# Fitting a minibinder to ribosomal protein uL18

A tyrosine sits on a strand of bacterial uL18, a protein of the large ribosomal subunit, offering a partner both an aromatic face and a hydroxyl group. Around it lie more strands, several loops and a short stretch of helix. We follow an 86-residue minibinder as it is mutated against this surface.

Target sequence: MRDKKKRKEELSEKRKKRVREKVKGNSLKPRLTVYKSLNHIYAQLIDDEEQSTLLGASSLSPEIRKSLNDKQNKTQISKTVGNYVAKLAKEKGIILVVFDRNRYRYHGRIRSLAEGAREGGLKF

Starting binder: EELKSGKMKFETINQTIELEYLVDEKGNIYPTKITLRLKGEKAELKWENGEVVKEVNVEGKSRDEKMQAFFMILDEFLEEYKKENQ

Structure prediction before any mutation:
């Protein structure tokens, strides 16, 4: 039987390597990635082959701010950002994306943004 | 009603990201022509007139890490701007 500690270390290293190399997009199926700060959240569709950003949305966007009310929390705002980035993507004919949670876990604001993007019509 | 739409153009490959803006009523922001760019191994946020207001070292960072750094210094600047002007 292998040592439990050694086995745990091996699994951890495999997870790091897998995450680092896993997600790339291109102009036809861009990478939807998320960046968050203390006060805001940003979503971008990235073409990794051209190393360019095709479009982006954030909690700074006037359209999102006009649709918010005073009681929305950061999770609700993140869902709205996801919905808005999906709207912008559809206007450019982009439906299929690869979701990249970046360094963040898939929960909270990140999950809400992804759910909003799906509700807005993006497939991933 | 003084609601005005802002713009945020992201061209990280070209090392030029322009943030125009205004906005509100109560949506904040205001700046009007801030540029985020790479200059050597630093990410800079500066006014159109050349005044640098934030910078951070991004040496050795990946593209995604550089973008994270851009958004972090933008967030810091906007918070400071809000405190000083609102």
């Amino acid at each position: 039987m292998r040592d439990k500690k050694k086995r745990k270390e091996e699994l951890s290293e495999k997870r790091k390597k897998r995450v680092r190399e896993k997600v790339k997009g291109n102009s036809l199926k861009p990478r939807l990635t998320v960046y968050k700060s203390l006060n805001h959240i940003y979503a971008q569709l990235i073409d990794d082959e051209e190393q360019s950003t095709l479009l982006g949305a954030s909690s700074l966007s006037p359209e999102i701010r006009k649709s918010l009310n005073d009681k929305q929390n950061k999770t609700q705002i993140s869902k709205t950002v996801g919905n808005y980035v999906a709207k912008l993507a559809k206007e450019k004919g982009i439906i299929l994306v690869v979701f990249d949670r970046n360094r963040y876990r898939y929960h909270g604001r990140i999950r809400s943004l992804a759910e909003g993007a799906r509700e807005g019509g993006l497939k991933f | 009603e003084e609601l005005k739409s802002g713009k945020m153009k992201f061209e990280t490959i070209n090392q030029t990201i322009e943030l125009e803006y205004l906005v509100d009523e109560k949506g904040n922001i205001y700046p009007t022509k801030i540029t985020l760019r790479l200059k050597g191994e630093k990410a800079e946020l500066k006014w159109e007139n050349g005044e640098v207001v934030k910078e951070v070292n991004v040496e050795g960072k990946s593209r995604d890490e550089k973008m994270q750094a851009f958004f972090m210094i933008l967030d810091e600047f906007l918070e400071e701007y809000k405190k000083e002007n609102q």

That tyrosine is the target's Tyr35, and at the outset the binder's helix lies across it. All structures and binding changes here are computed by a model, not measured. In each round, a script mutates the best design so far, called the template, and the variant is compared with it.

## 1. What does a hydroxyl contribute at position 21?

Y21F removes the hydroxyl from a binder loop tyrosine that rests against the target's Leu60.

Result: Predicted affinity decreases, and the template stays. The model cannot place the variant with confidence. Since phenylalanine keeps the ring, the hydroxyl probably contributes something beyond packing.

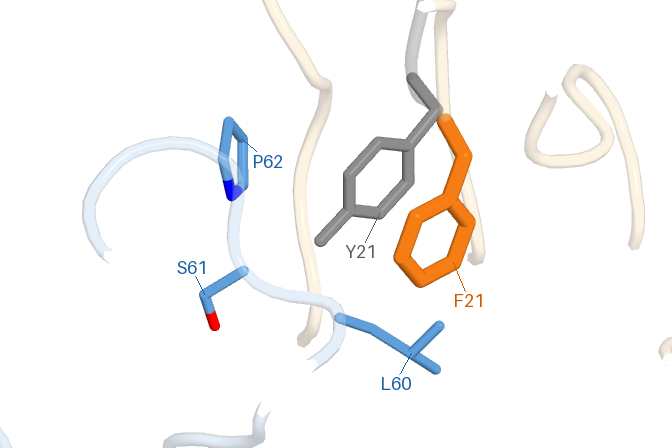
Y21F beside target Leu60, Ser61 and Pro62, with the old side chain gray, the new one orange and target residues blue. Here and below, any dashes link polar atoms that lie close in one sampled model; the text follows the consensus of the predictions, so the two can differ.

## 2. What if the helix gives up two acids?

In E65I/D75N, binder Glu65 has no regular partner, while Asp75 nestles against the target's Ser37 and Asn39 and hydrogen-bonds to both.

Result: The pair is predicted to be severely damaging and is dropped. No reliable pose emerges. Asparagine replaces one acceptor oxygen with a donor group, which may spoil the bonding, although Ile65 could share the blame.

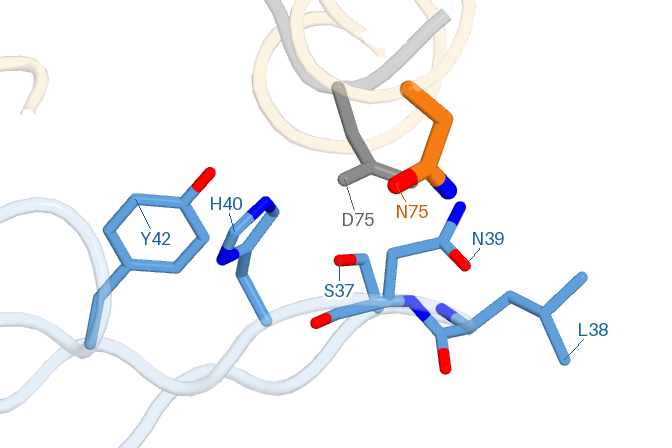
D75N near target Ser37, Leu38, Asn39, His40 and Tyr42.

## 3. Can valine stand in for methionine?

M8V shortens a binder strand residue that only grazes the target's Leu60.

Result: The mutation is expected to hurt, so Met8 stays. The variant's placement is uncertain, and so faint an original contact does little to explain the loss.

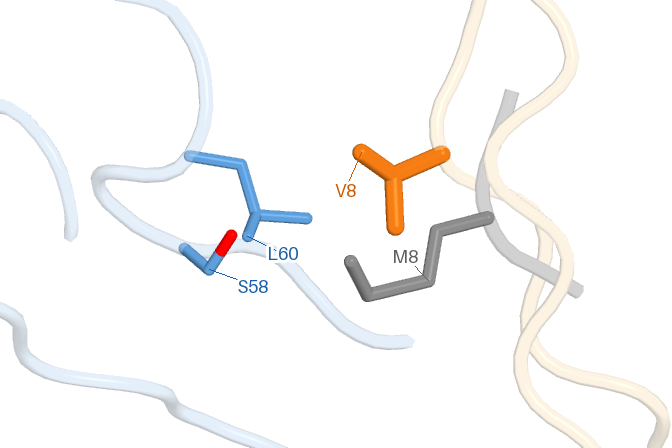
M8V with target Ser58 and Leu60.

## 4. How do two helix leucines respond to resizing?

L74Y/L78V enlarges binder Leu74, which brushes the target's Tyr42 and Leu60, and shrinks Leu78, which packs against Leu60.

Result: Predicted affinity is far lower, and both leucines remain. The model finds no convincing arrangement. Tyrosine might crowd the interface, or valine, a poorer helix former, might fall short of Leu60.

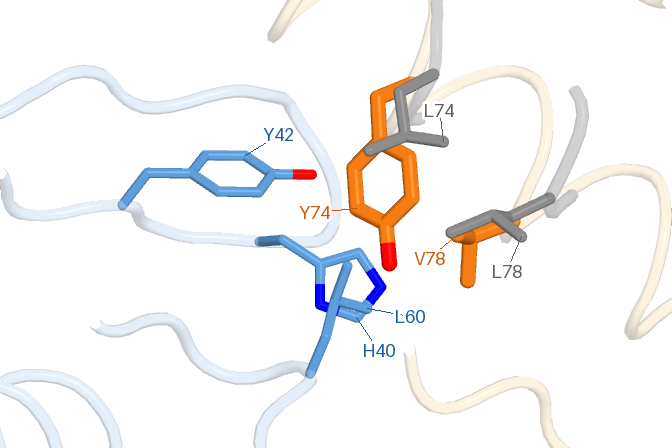
L74Y/L78V with target His40, Tyr42 and Leu60.

## 5. What happens when two hydrophobic residues turn polar?

I13N/M72E changes a loop isoleucine and a helix methionine of the binder. Neither contacts the target consistently.

Result: The pair is predicted to be advantageous and enters the template. Glu72 forms a salt bridge with the target's Arg103, Asn13 grazes Gln51, and binder Val23 gains packing on Pro62. The charge pair is a plausible cause, but neither mutation is tested alone.

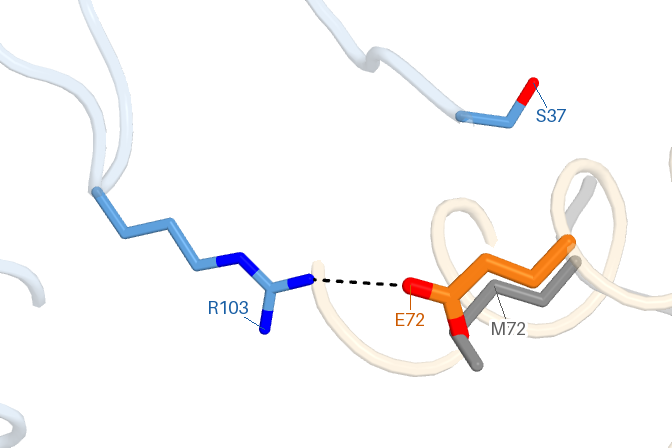
M72E with target Ser37 and Arg103.

## 6. Can threonine take over from Asp64?

D64T replaces a binder helix aspartate that pairs with the target's Arg31 and hydrogen-bonds to Tyr35, while sitting near the like charge of Asp100.

Result: This is predicted to destabilize the complex greatly, and Asp64 is kept. No trustworthy pose is found. In this template, losing the salt bridge may cost more than relieving the repulsion saves.

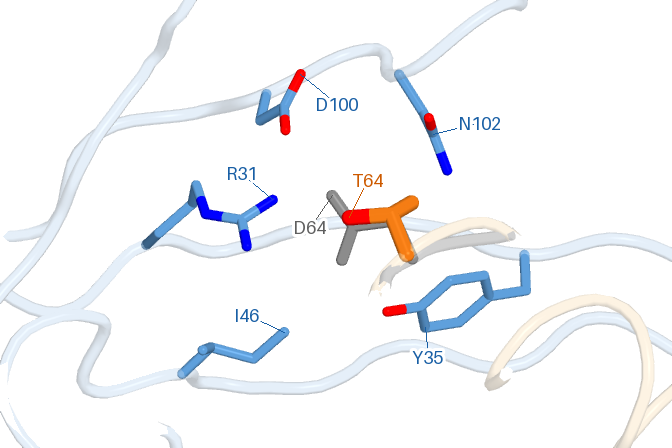
D64T among target Arg31, Tyr35, Ile46, Asp100 and Asn102.

## 7. Ring or branched chain at position 10?

F10I alters a binder strand residue whose ring lies against the target's Gln44, Thr53 and Gly56.

Result: Predicted affinity decreases sharply, leaving the template unchanged. The variant has no dependable pose. Isoleucine perhaps cannot cover the patch that the ring occupies in this particular arrangement.

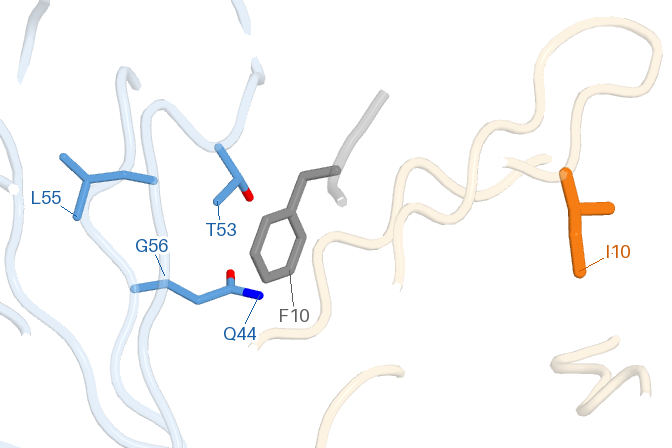
F10I with target Gln44, Thr53, Leu55 and Gly56.

## 8. What does a charge reversal near the N-terminus do?

K4E/E11D flips the charge of binder loop residue Lys4 and shortens strand residue Glu11. Neither has a steady partner on the target.

Result: The mutations are expected to help, and both are carried forward. Glu4 lightly touches the target's Pro62 and Lys66, Asp11 stays out of contact, and binder Arg63 stops packing on Gln51. An acid should suit Lys66 better than another lysine does, though Asp11 may contribute indirectly.

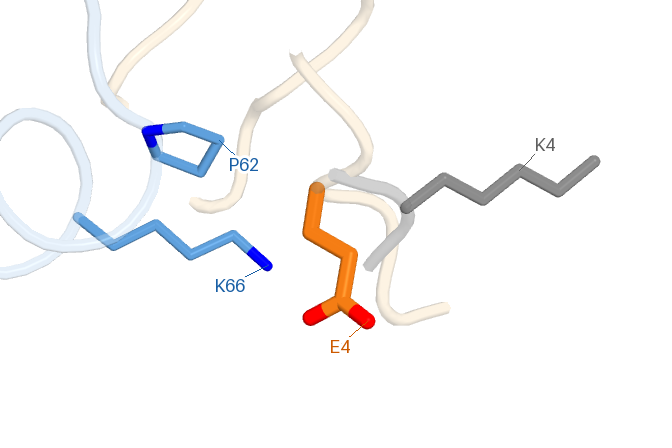
K4E with target Pro62 and Lys66.

## 9. What if one loop residue grows and another shrinks?

In G6Q/I29V, binder Gly6 just reaches the target's Pro62, and Ile29 packs against Leu60 and Arg65.

Result: The pair is predicted to be highly damaging and is set aside. The binder shifts, and neither new residue holds a contact. Binder Tyr21 also loses its packing on Leu60 and the hydrogen bonds it makes in the template to the backbone of Leu60 and Ser61. Either reduced reach at 29 or lost glycine flexibility could unseat these loops.

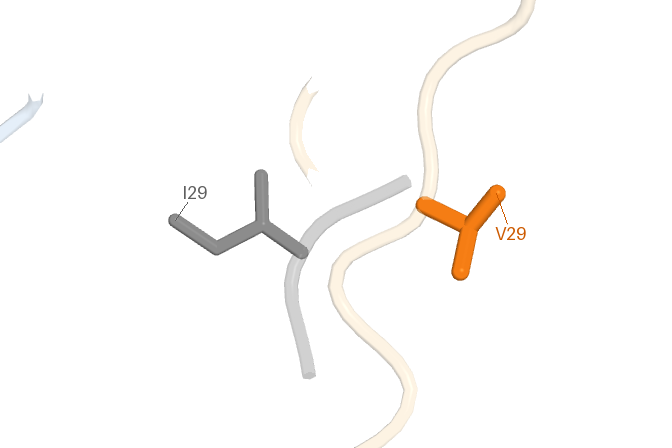
Close-up of I29V on the binder.

## 10. Can smaller side chains replace two aromatics?

Y21L/F71N changes binder Tyr21, which covers the target's Leu60 and bonds to the backbone there, and Phe71, which lies on Tyr35 and Tyr42.

Result: Predicted affinity is much lower, so both rings stay. The model cannot settle on a placement. Leucine has no hydroxyl for the backbone bonds, and asparagine offers little surface to the two tyrosines; either could account for the drop.

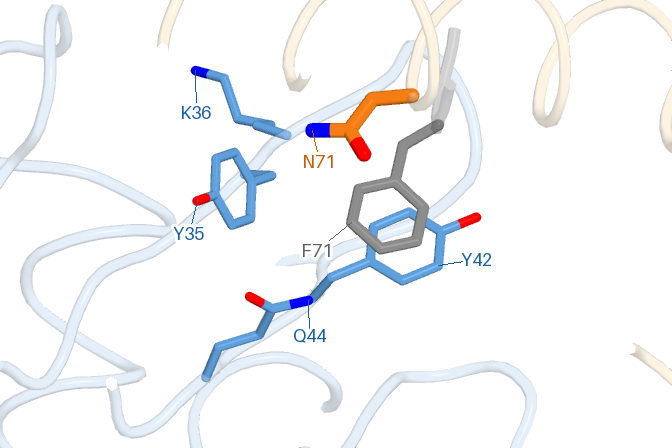
F71N with target Tyr35, Lys36, Tyr42 and Gln44.

## 11. How does isoleucine at 10 fare in the current template?

F10I returns, now alongside Glu4 and Asp11. In this template, binder Phe10 only skims the target's Gln44 and Thr53.

Result: Predicted affinity increases greatly, and the variant becomes the template. The binder moves, with Ile10 packing on Tyr42 and Gln44 and making a backbone hydrogen bond to Gln44. Binder Glu4, Thr12 and Gln68 gain packing on Pro62, Tyr35 and Tyr104, respectively. In exchange, Arg63 loses its bond to Thr53, and Asp64 lets go of Arg31 and Tyr35.

Isoleucine favors strands and seems to fit this new pose well. The contrast with round 7 suggests that its value depends on K4E/E11D, the only sequence difference between the two attempts.

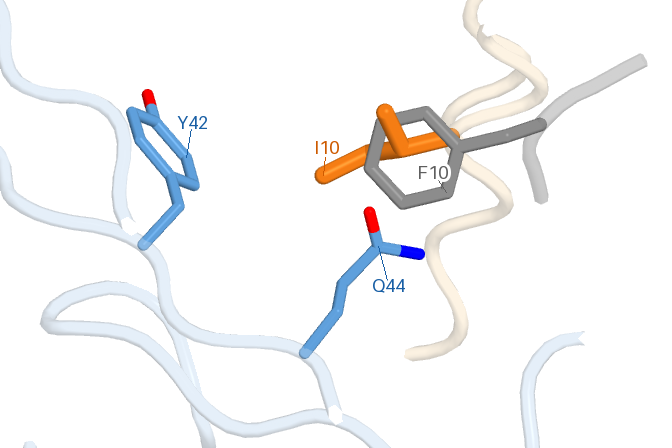
F10I with target Tyr42 and Gln44.

## 12. Is there room for a ring at position 78?

L78F/E79D enlarges binder Leu78, which rests on the target's Leu60, and shortens Glu79, which rests on Asn39.

Result: The pair is predicted to be tolerated, with about the same affinity, and the template stands. Phe78 keeps Leu60 and adds His40, but Asp79 hardly reaches Asn39. Binder Asp75 also loses packing on Ser37 and a hydrogen bond to Asn39. The gains and losses may cancel.

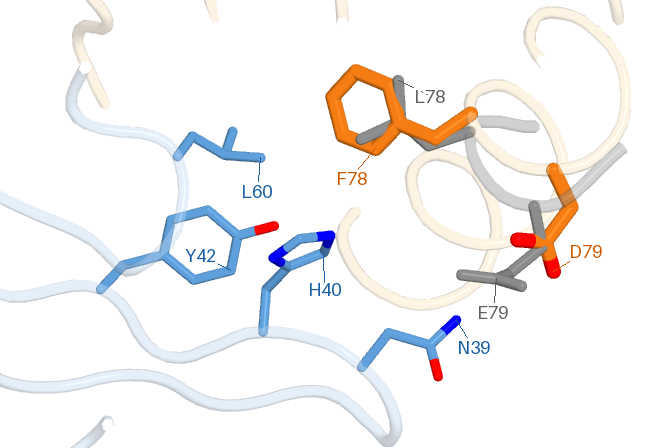
L78F/E79D with target Asn39, His40, Tyr42 and Leu60.

## 13. What do alanine and aspartate make of two packing sites?

I10A/V23D trims binder Ile10, which engages the target's Tyr42 and Gln44, and puts a charge on Val23, which sits against Pro62 and Arg65.

Result: This is expected to hurt badly and is not kept. The pose changes: Ala10 lies on Thr53, and Asp23 finds no lasting partner. Binder Glu4 and Thr12 lose packing, and Tyr21 loses its bond to Leu60. Arg63 and Asp64 recover the bonds lost in round 11, which apparently cannot make up for the missing nonpolar surface.

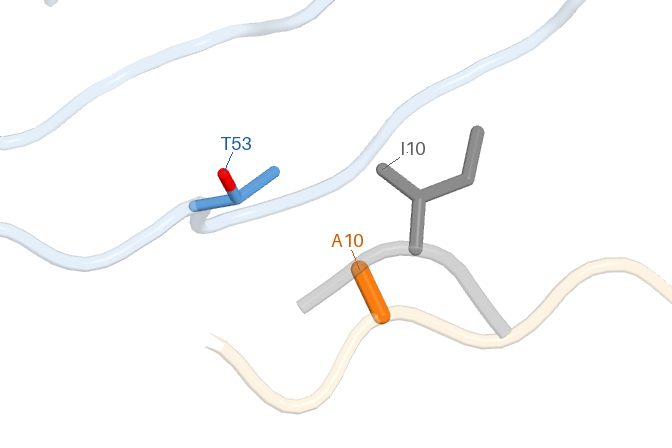
I10A with target Thr53.

## 14. How does the loop take a proline and an arginine?

Y21P/E25R replaces binder Tyr21, bonded to the backbone of the target's Leu60 and Ser61, and Glu25, which lies against Lys66.

Result: The pair is predicted to destabilize the complex severely and is discarded. Neither new residue keeps a contact as the binder shifts. Glu4 loses a salt bridge with Lys66, and Ile10 trades Tyr42 and its Gln44 bond for Thr53, while Asp64 regains Arg31 and Tyr35. Proline lacks the hydroxyl, like both earlier replacements at 21, and Arg25 may be repelled by Lys66.

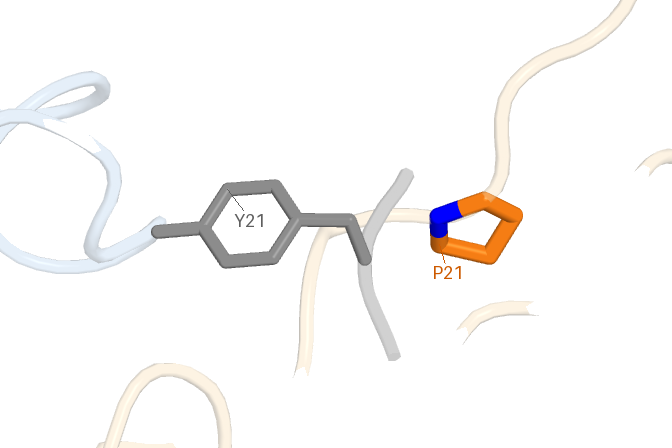
Close-up of Y21P on the binder.

## 15. Are two aspartates open to conservative swaps?

In D24E/D75N, binder Asp24 barely meets the target's Lys66. Asp75 hydrogen-bonds to Ser37 and Asn39 and to the backbone of Leu38 and Asn39.

Result: Predicted affinity falls steeply, so both aspartates stay. No credible pose is obtained. D75N is shared with round 2, suggesting that this donor-rich target loop prefers a carboxylate, but the mutation is never isolated.

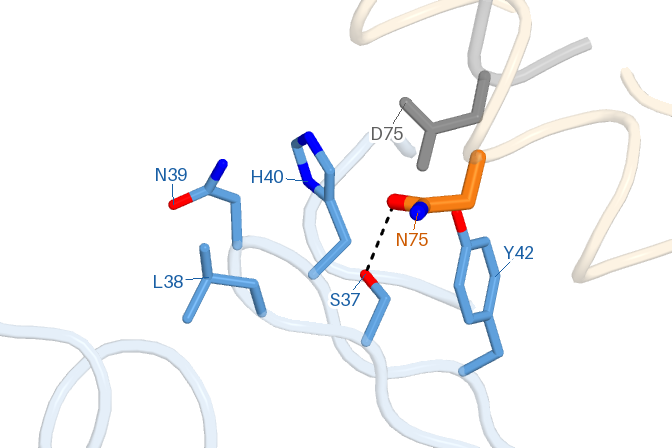
D75N beside target Ser37, Leu38, Asn39, His40 and Tyr42.

## 16. What does proline do at position 24?

D24P restricts the binder's backbone at a loop residue with only a glancing contact to the target's Lys66.

Result: The mutation is predicted to be very damaging, and the template holds. Pro24 has no steady contact, and the binder repositions. Met8 picks up Gly56 and Ala57, Ile10 gives up Tyr42 and its Gln44 bond for Thr53, and Thr12 leaves Tyr35. Asp24 may help shape its loop, which would also fit the outcome with Glu24.

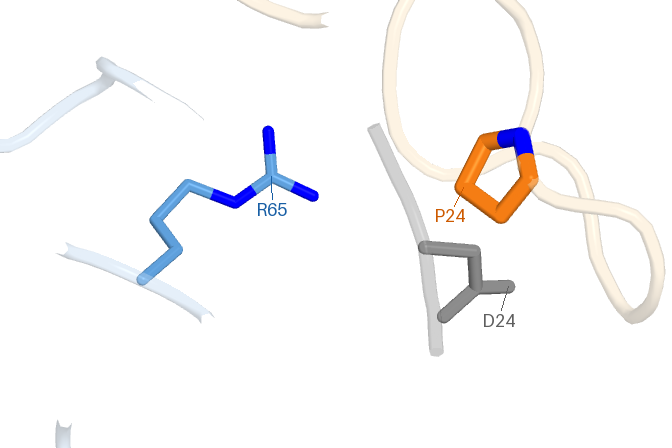
D24P with target Arg65.

## 17. Can arginines serve on the helix face?

F71R/L78R replaces binder Phe71, on the target's Tyr35 and Tyr42, and Leu78, on Leu60.

Result: Predicted affinity is far lower, and neither arginine is kept. The model gives no firm placement. Burying charges against these rings and a leucine is probably costly, especially on a target already rich in positive charge.

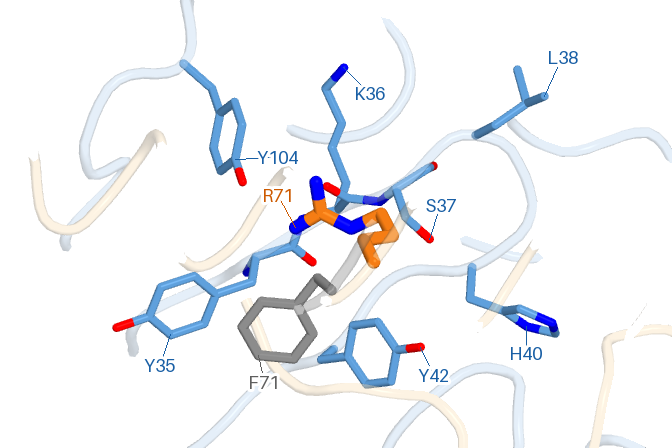
F71R with target Tyr35, Lys36, Ser37, Leu38, His40, Tyr42 and Tyr104.

## What uL18 wants from a binder

The best design comes from round 11 and carries K4E/F10I/E11D/I13N/M72E. Its modelled interface is confident, and its predicted affinity is far higher than at the start.

Final binder: EELESGKMKIDTNNQTIELEYLVDEKGNIYPTKITLRLKGEKAELKWENGEVVKEVNVEGKSRDEKMQAFFEILDEFLEEYKKENQ

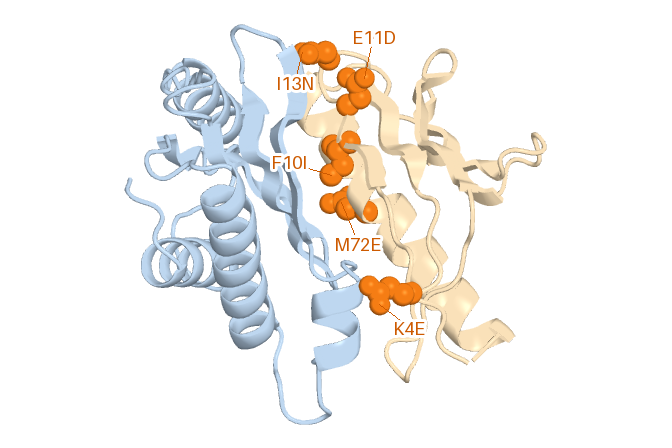
The whole final complex, with the target pale blue, the binder pale orange and side chains that differ from the start as orange spheres.

The predictions favor nonpolar cover for the target's Tyr35 and Tyr42, supplied by binder Phe71, Met8 and Ile10, with Thr12 alongside. Isoleucine at 10 is favored only once Glu4 and Asp11 are present. The target's Leu60, Pro62 and Arg65 take further packing from binder Tyr21, Val23, Ile29 and Leu78, and a phenylalanine appears to fit at 78 too.

Among polar groups, the predictions favor the tyrosine hydroxyl at binder position 21, facing the backbone of Leu60 and Ser61, and probably aspartate at 75 for the Ser37 to Asn39 stretch. Binder Gln68 bonds to Tyr104 and the Lys36 backbone, and Gly27 uses its backbone to hold Arg65. Glutamates at 4 and 25 suit the target's Lys66. The salt bridges seen earlier from binder Asp64 and Glu72 are not part of the final interface, so they offer less certain guidance.

The predictions argue against shrinking the packing residues or giving them charges, placing a positive charge beside Lys66, and putting proline in the binder loop at 21 or 24. Much of this evidence comes from paired mutations, and each preference is best rechecked whenever the template changes.